# Shaping a nanobody against a DUF2969 protein

A lysine stands out near the start of the target chain, with several nanobody side chains gathered around it. It belongs to a DUF2969 domain-containing protein from Secundilactobacillus. Structures and outcomes alike are computed here, with nothing measured in a lab.

Target sequence: MSKKKQPVEVAIDEITLNGADALQVSIKDQVVGTIQTTEKGFEAQVGDDRPVKVKSQDEGVEYLIQAYNLHH

Starting nanobody: QVQLVESGGGLVQAGGSLRLSCAASGNILRMLAGGWYRQTPGSQRELVATINIAFPNSAGNTNYVDSVKGRFTISGDNAKNTVYLQMSSLKPEDTAVYYCNLDVLPRGSYKQYDYWGQGTQVTVSS

Predicted complex (target, then binder):
Amino acid sequence: MSKKKQPVEVAIDEITLNGADALQVSIKDQVVGTIQTTEKGFEAQVGDDRPVKVKSQDEGVEYLIQAYNLHH
Amino acid sequence: QVQLVESGGGLVQAGGSLRLSCAASGNILRMLAGGWYRQTPGSQRELVATINIAFPNSAGNTNYVDSVKGRFTISGDNAKNTVYLQMSSLKPEDTAVYYCNLDVLPRGSYKQYDYWGQGTQVTVSS
């Protein structure tokens, strides 16, 4: 009987926040945070914490995944 | 485009060791999970080991088929986009083509995909 690798539950959804494009990152069906497009770049925000400036959406996604790992 | 390159196979005497590598190249943001499978002619591909790379502190982040427990160790290196299988105390029954499978999060699209390597032959002589 063969077993299969179990998938990892990371979901990234395109959303609109305050009239601007954003990404929402969820892990195991729990929203971790967002990456919001700003006039001068991007901001990643874990929950309601103070946003952090990031150079790209990719960097924002990585930041949010790393933040989740620190607390789980 | 993501490509997997497997290496480290070969011929080894029973009781010996090999380290398999599976390096992912291309437009990858993050590896999420890895697995090693093996196959002999005329049989289905069987799972050997899995690792949860995205959440390494999770309980049970690695799993092994019973026949390799204590002899094989799966690991990942996020900085190198590489998954390894350290194989020790090899037995003739470990002879097979070994394949890696990686779940990755690509840059840009952010949709998870899995990829397979081409396979690397491991032959354990008595």

Numbering is sequential along each chain, not by an antibody scheme. The lysine is the target's Lys5, in a loop beside strands carrying Val10 and Ile12 and a helical face carrying Asp58, Val61 and Ile65. Every mutation is in the nanobody, made on the running best, initially the starting design.

## 1. Positions 34 and 110

CDR1's Gly34 grazes the target's Lys5, while CDR3's Tyr110 lies against its Ile12, Leu23, Gln57 and Val61 and hydrogen-bonds to Asp58. What happens with tyrosine in place of Gly34 and tryptophan in place of Tyr110?

The design ranks worse and is dropped. No reliable pose emerges; either larger side chain might crowd the interface.

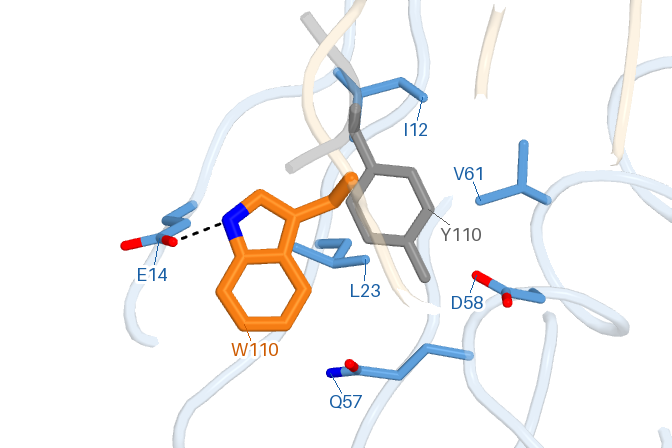
Tryptophan in place of Tyr110 near the target's Ile12, Leu23 and Asp58, with the old side chain gray, the new orange and target residues blue. Only one of the repeated predictions is pictured each time, with dashes for its possible hydrogen bonds; the discussion ignores those that don't recur across predictions.

## 2. Positions 50, 52 and 112

In CDR2, Thr50 touches the target's Lys5 and Asn52 brushes its Val8; CDR3's Gln112 hydrogen-bonds to the target backbone at Val8 and Val10. How do tyrosine in place of Thr50, aspartate in place of Asn52 and valine in place of Gln112 fare?

Predicted affinity is higher, giving a new running best. Tyr50 meets the target's Gln6, Asp52 sits near its like-charged Glu9, and Val112 grazes Val10. The nanobody's Asn57 gains a hydrogen bond to the target's His72 backbone. No single mutation can claim the credit.

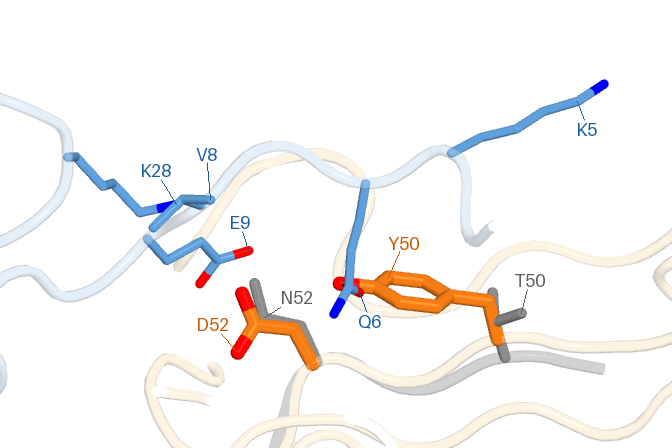
Tyrosine in place of Thr50 and aspartate in place of Asn52, with the target's Lys5, Gln6 and Glu9.

## 3. Position 110

Tyr110 now rests on the target's Ile12, Leu23, Gln57 and Val61, without its earlier hydrogen bonds. What does phenylalanine in place of Tyr110 do?

Computed binding goes up, and we keep it. The ring contacts the target's Glu14, Leu23 and Gln57. Plausibly, an unpaired hydroxyl is a burden in this largely nonpolar patch.

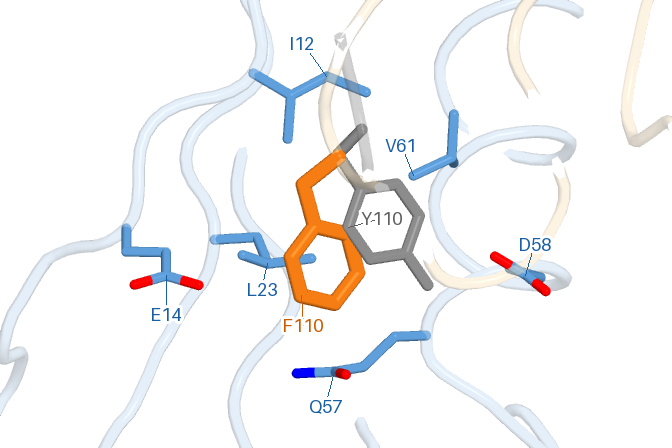
Phenylalanine in place of Tyr110, with the target's Ile12, Glu14, Leu23 and Gln57.

## 4. Position 29

CDR1's Leu29 lies across the target's Asp58, Val61 and Glu62. Does isoleucine in place of Leu29 matter?

It is expected to hurt, so leucine stays. Of those partners, isoleucine keeps only Asp58; branching nearer the backbone probably limits its reach along the helix.

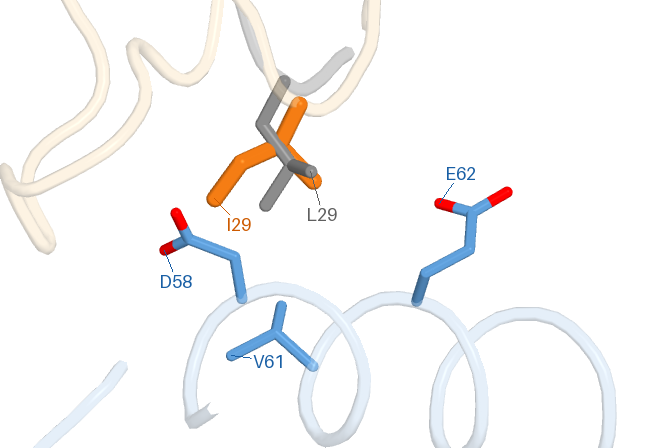
Isoleucine in place of Leu29, beside the target's Asp58, Val61 and Glu62.

## 5. Positions 29, 103 and 114

Leu29 holds those same contacts. In CDR3, Asp103 forms a salt bridge with the target's Lys5 and touches its Val8, while Asp114 skims Lys5. What about phenylalanine in place of Leu29, arginine in place of Asp103 and glutamine in place of Asp114?

The design ranks far worse and is discarded, with no trustworthy pose. Removing two negative charges and adding a positive one beside lysine is a likely cause, though the ring may contribute.

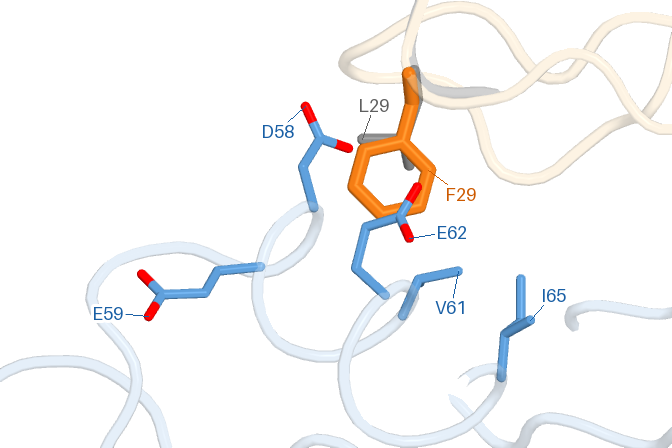
Phenylalanine in place of Leu29, overlaid on the earlier design's pose near the target's Asp58, Val61 and Glu62.

## 6. Position 113

CDR3's Tyr113 has no lasting contact with the target. Can alanine in place of Tyr113 make a difference?

Predicted affinity is higher, and alanine is carried forward. It makes no steady contact either, but the nanobody's Arg107 regains a salt bridge with the target's Asp58. The effect may be indirect, through CDR3's shape.

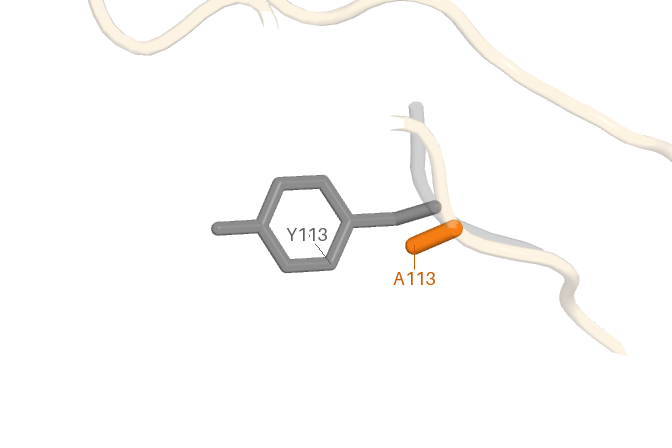
Alanine in place of Tyr113, with no target residue close enough to draw.

## 7. Positions 30 and 106

CDR1's Arg30 forms a salt bridge with the target's Glu62 and leans on its Ile65; CDR3's Pro106 has no steady partner. What follows from isoleucine in place of Arg30 and leucine in place of Pro106?

This design is predicted to bind more tightly and becomes the running best. Ile30 only brushes Arg30's partners, and Leu106 finds none. The contacts do not explain the gain, but the salt bridge appears dispensable.

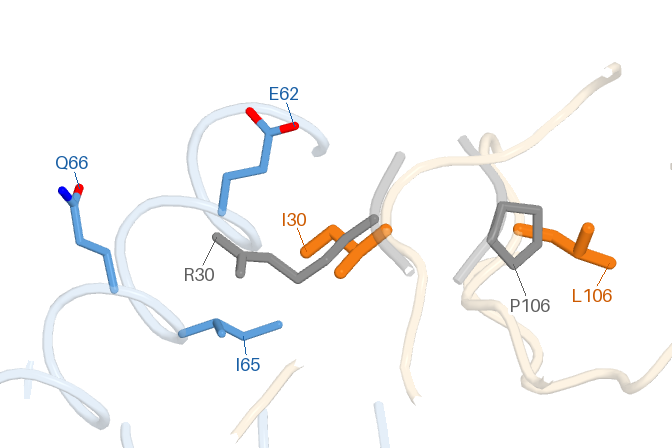
Isoleucine in place of Arg30 and leucine in place of Pro106, with the target's Glu62 and Ile65.

## 8. Positions 54, 55 and 101

In CDR2, Ala54's backbone hydrogen-bonds to the target's Asn69, and Phe55 nestles against its Val10, Ile27 and Tyr68. Asn101, in CDR3, hydrogen-bonds to the target's Lys5. Where do histidine in place of Ala54, aspartate in place of Phe55 and aspartate in place of Asn101 take us?

Computed binding goes down sharply, and the running best stands. Asp55 and Asp101 form salt bridges with the target's Lys28 and Lys5, and His54 reaches its Val10 and Ile27. These gains probably cannot repay removing an aromatic ring from a hydrophobic patch, though that mutation is not isolated.

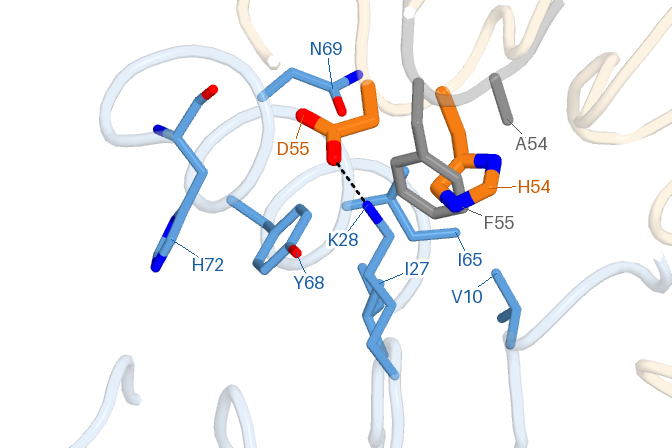
Aspartate in place of Phe55 and histidine in place of Ala54, with the target's Val10, Ile27, Lys28 and Tyr68.

## 9. Position 56

CDR2's Pro56 just reaches the target's Asn69. How does isoleucine in place of Pro56 compare?

Predicted affinity is lower, so proline remains. Isoleucine finds no steady partner, and neighbouring Asn57 loses hold of the target's His72. Proline's rigidity may position this loop.

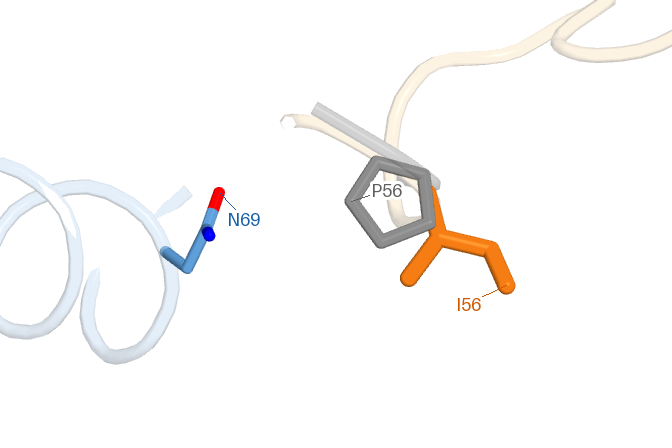
Isoleucine in place of Pro56, near the target's Asn69.

## 10. Positions 29 and 34

Leu29 still spans the target's Asp58, Val61 and Glu62, while Gly34 has no regular contact. What if we combine isoleucine in place of Leu29 with serine in place of Gly34?

The design ranks about the same and is not adopted. Ile29 again keeps only the target's Asp58, and Ser34 grazes its Lys5. Serine or the intervening mutations may offset isoleucine's earlier cost.

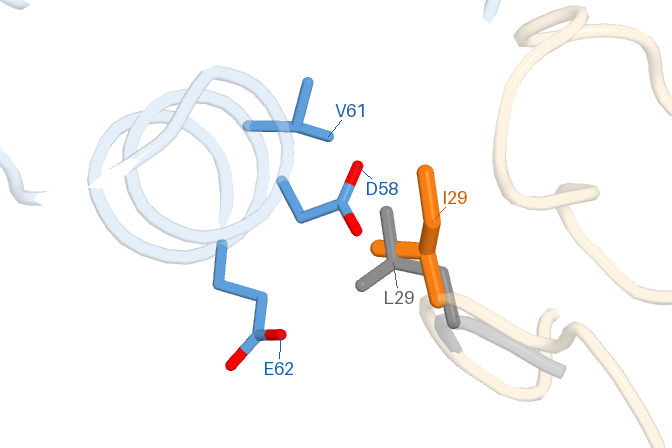
Isoleucine in place of Leu29, with the target's Asp58, Val61 and Glu62.

## 11. Position 105

CDR3's Leu105 sits against the target's Ile12. What comes of isoleucine in place of Leu105?

It is expected to help and joins the running best. The Ile12 contact persists, while the nanobody's Tyr37 and Tyr50 gain hydrogen bonds to the target backbone at Lys5 and Gln6. Perhaps the different branching subtly reseats the nanobody.

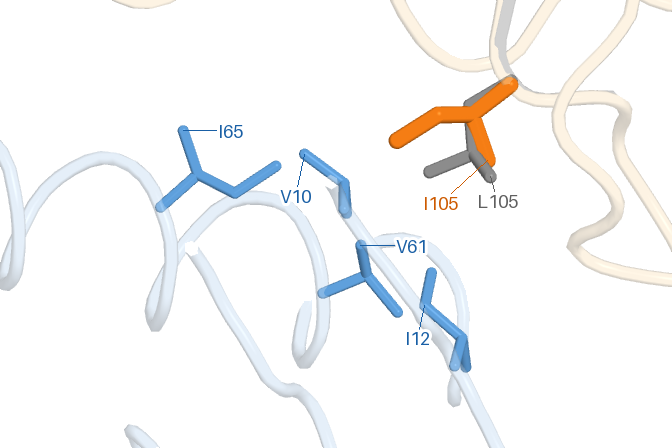
Isoleucine in place of Leu105, with the target's Val10, Ile12 and Val61.

## 12. Position 101

Asn101 now touches and hydrogen-bonds to the target's Lys4. What does aspartate in place of Asn101 do alone?

Computed binding is essentially unchanged, and asparagine stays. A salt bridge replaces the hydrogen bond, its benefit perhaps cancelled by the cost of taking a charge out of water.

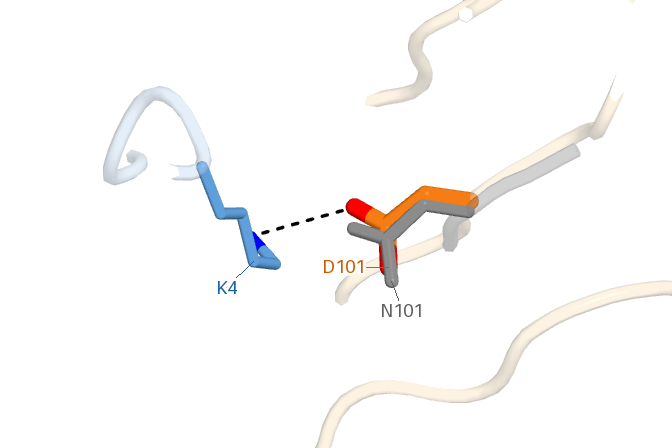
Aspartate in place of Asn101, beside the target's Lys4.

## 13. Position 103

Asp103 now forms a salt bridge with the target's Lys4 and rests on its Pro7. How does glutamate in place of Asp103 do?

The design is predicted to bind more weakly and is set aside. Glu103 only skims the target's Lys5, Pro7 and Val8, and both it and the nanobody's Asn101 lose Lys4. The longer side chain apparently misplaces the charge.

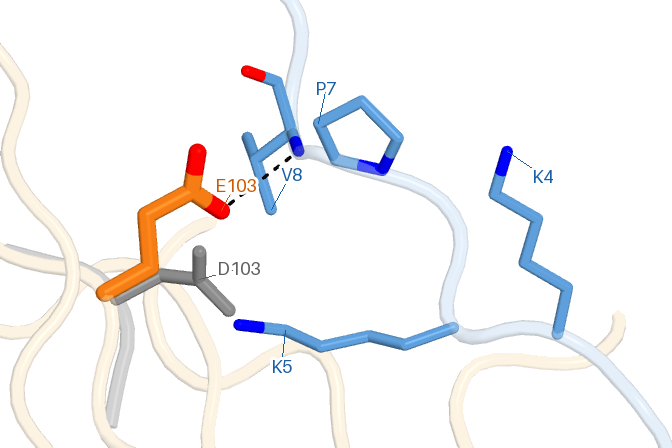
Glutamate in place of Asp103, with the target's Lys4, Lys5 and Pro7.

## 14. Position 30

Ile30 now lies against the target's Glu62 and Ile65. What happens with tyrosine in place of Ile30?

Predicted affinity is lower, so isoleucine remains. Tyrosine keeps both partners, but the nanobody's Tyr37, Asp103 and Asp114 each lose a contact with the target's lysine loop. The ring's bulk may shift the pose.

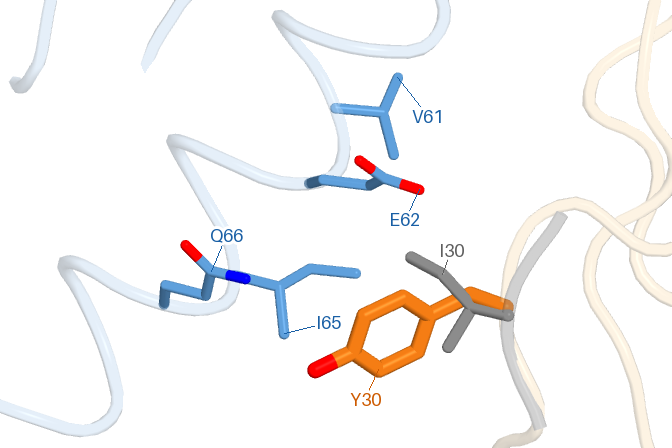
Tyrosine in place of Ile30, against the target's Glu62 and Ile65.

## 15. Positions 30 and 54

Ile30 keeps those contacts, and Ala54's backbone bonds to the target's Asn69. What about leucine in place of Ile30 and threonine in place of Ala54?

Computed binding holds about level, leaving the running best unchanged. Leu30 barely reaches the target's Ile65, while Thr54 contacts it and preserves the backbone bond. Loss and gain may cancel.

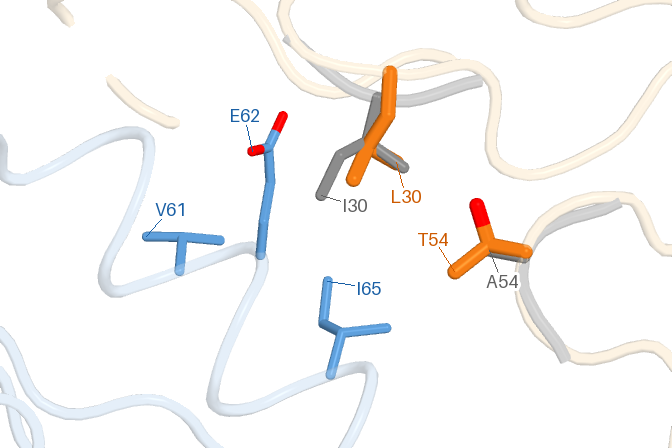
Threonine in place of Ala54 and leucine in place of Ile30, with the target's Glu62 and Ile65.

## 16. Positions 55 and 103

Phe55 touches the target's Val8, Val10, Ile27, Ile65 and Tyr68, and Asp103 pairs with its Lys4. How do tyrosine in place of Phe55 and isoleucine in place of Asp103 fare?

The design ranks far worse and is dropped. Tyr55 loses the target's Val10 and Ile65 while gaining Asn69; Ile103 keeps Pro7 but cannot form a salt bridge. Either poorer hydrophobic fit or the missing charge could be responsible.

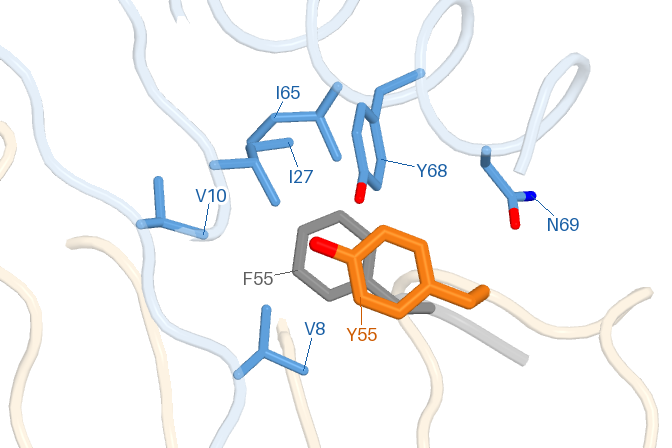
Tyrosine in place of Phe55, among the target's Val8, Val10, Ile27 and Tyr68.

## 17. Positions 50 and 112

Tyr50 rests on the target's Lys5 and hydrogen-bonds to its Gln6 backbone; Val112 touches its Val10. What do isoleucine in place of Tyr50 and leucine in place of Val112 bring?

Computed binding goes down, and neither is kept. Ile50 retains the Lys5 contact but has no hydroxyl for the hydrogen bond, and Leu112 merely brushes Val10. Both losses may matter.

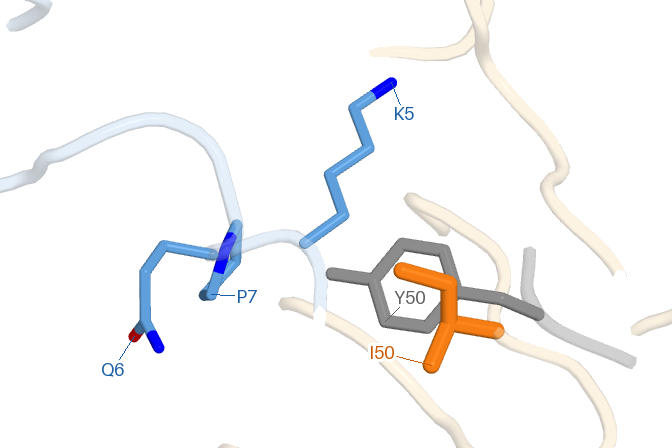
Isoleucine in place of Tyr50, with the target's Lys5, Gln6 and Pro7.

## What this target wants

The overall best is design 11, which ranks far better than the start and has a confidently predicted interface. It carries Ile30, Tyr50, Asp52, Ile105, Leu106, Phe110, Val112 and Ala113.

Final nanobody: QVQLVESGGGLVQAGGSLRLSCAASGNILIMLAGGWYRQTPGSQRELVAYIDIAFPNSAGNTNYVDSVKGRFTISGDNAKNTVYLQMSSLKPEDTAVYYCNLDVILRGSFKVADYWGQGTQVTVSS

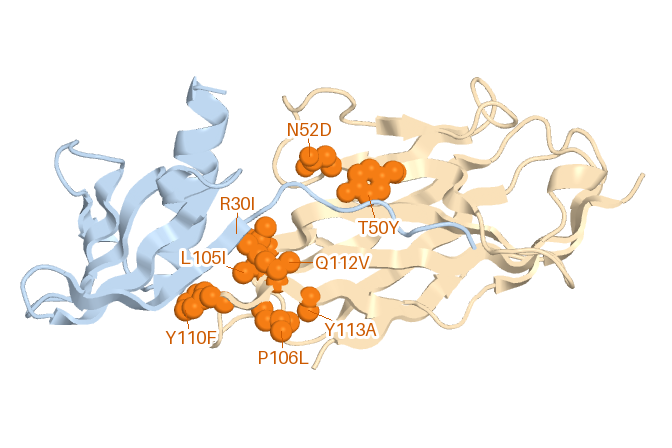
The final complex, target pale blue and nanobody pale orange, with side chains that differ from the start as orange spheres.

Around the target's Lys4 and Lys5, the predictions favor the short acidic Asp103, asparagine or aspartate at position 101, and Tyr37 and Tyr50 bonding to the loop's backbone.

Across the strands and helix, they favor nonpolar side chains: Phe55 against the target's Val10, Ile27 and Tyr68; Phe110 against its Ile12, Leu23 and Val61; Ile105 on its Ile12; and Leu29 and Ile30 along the helix. The nanobody's Pro56 and Ala113 seem to help indirectly.

They argue against tyrosine at position 30, a longer acid at 103 and, on evidence from combined mutations, more polar residues at 55 or loss of the charge at 103. An extra salt bridge does not by itself promise higher predicted affinity.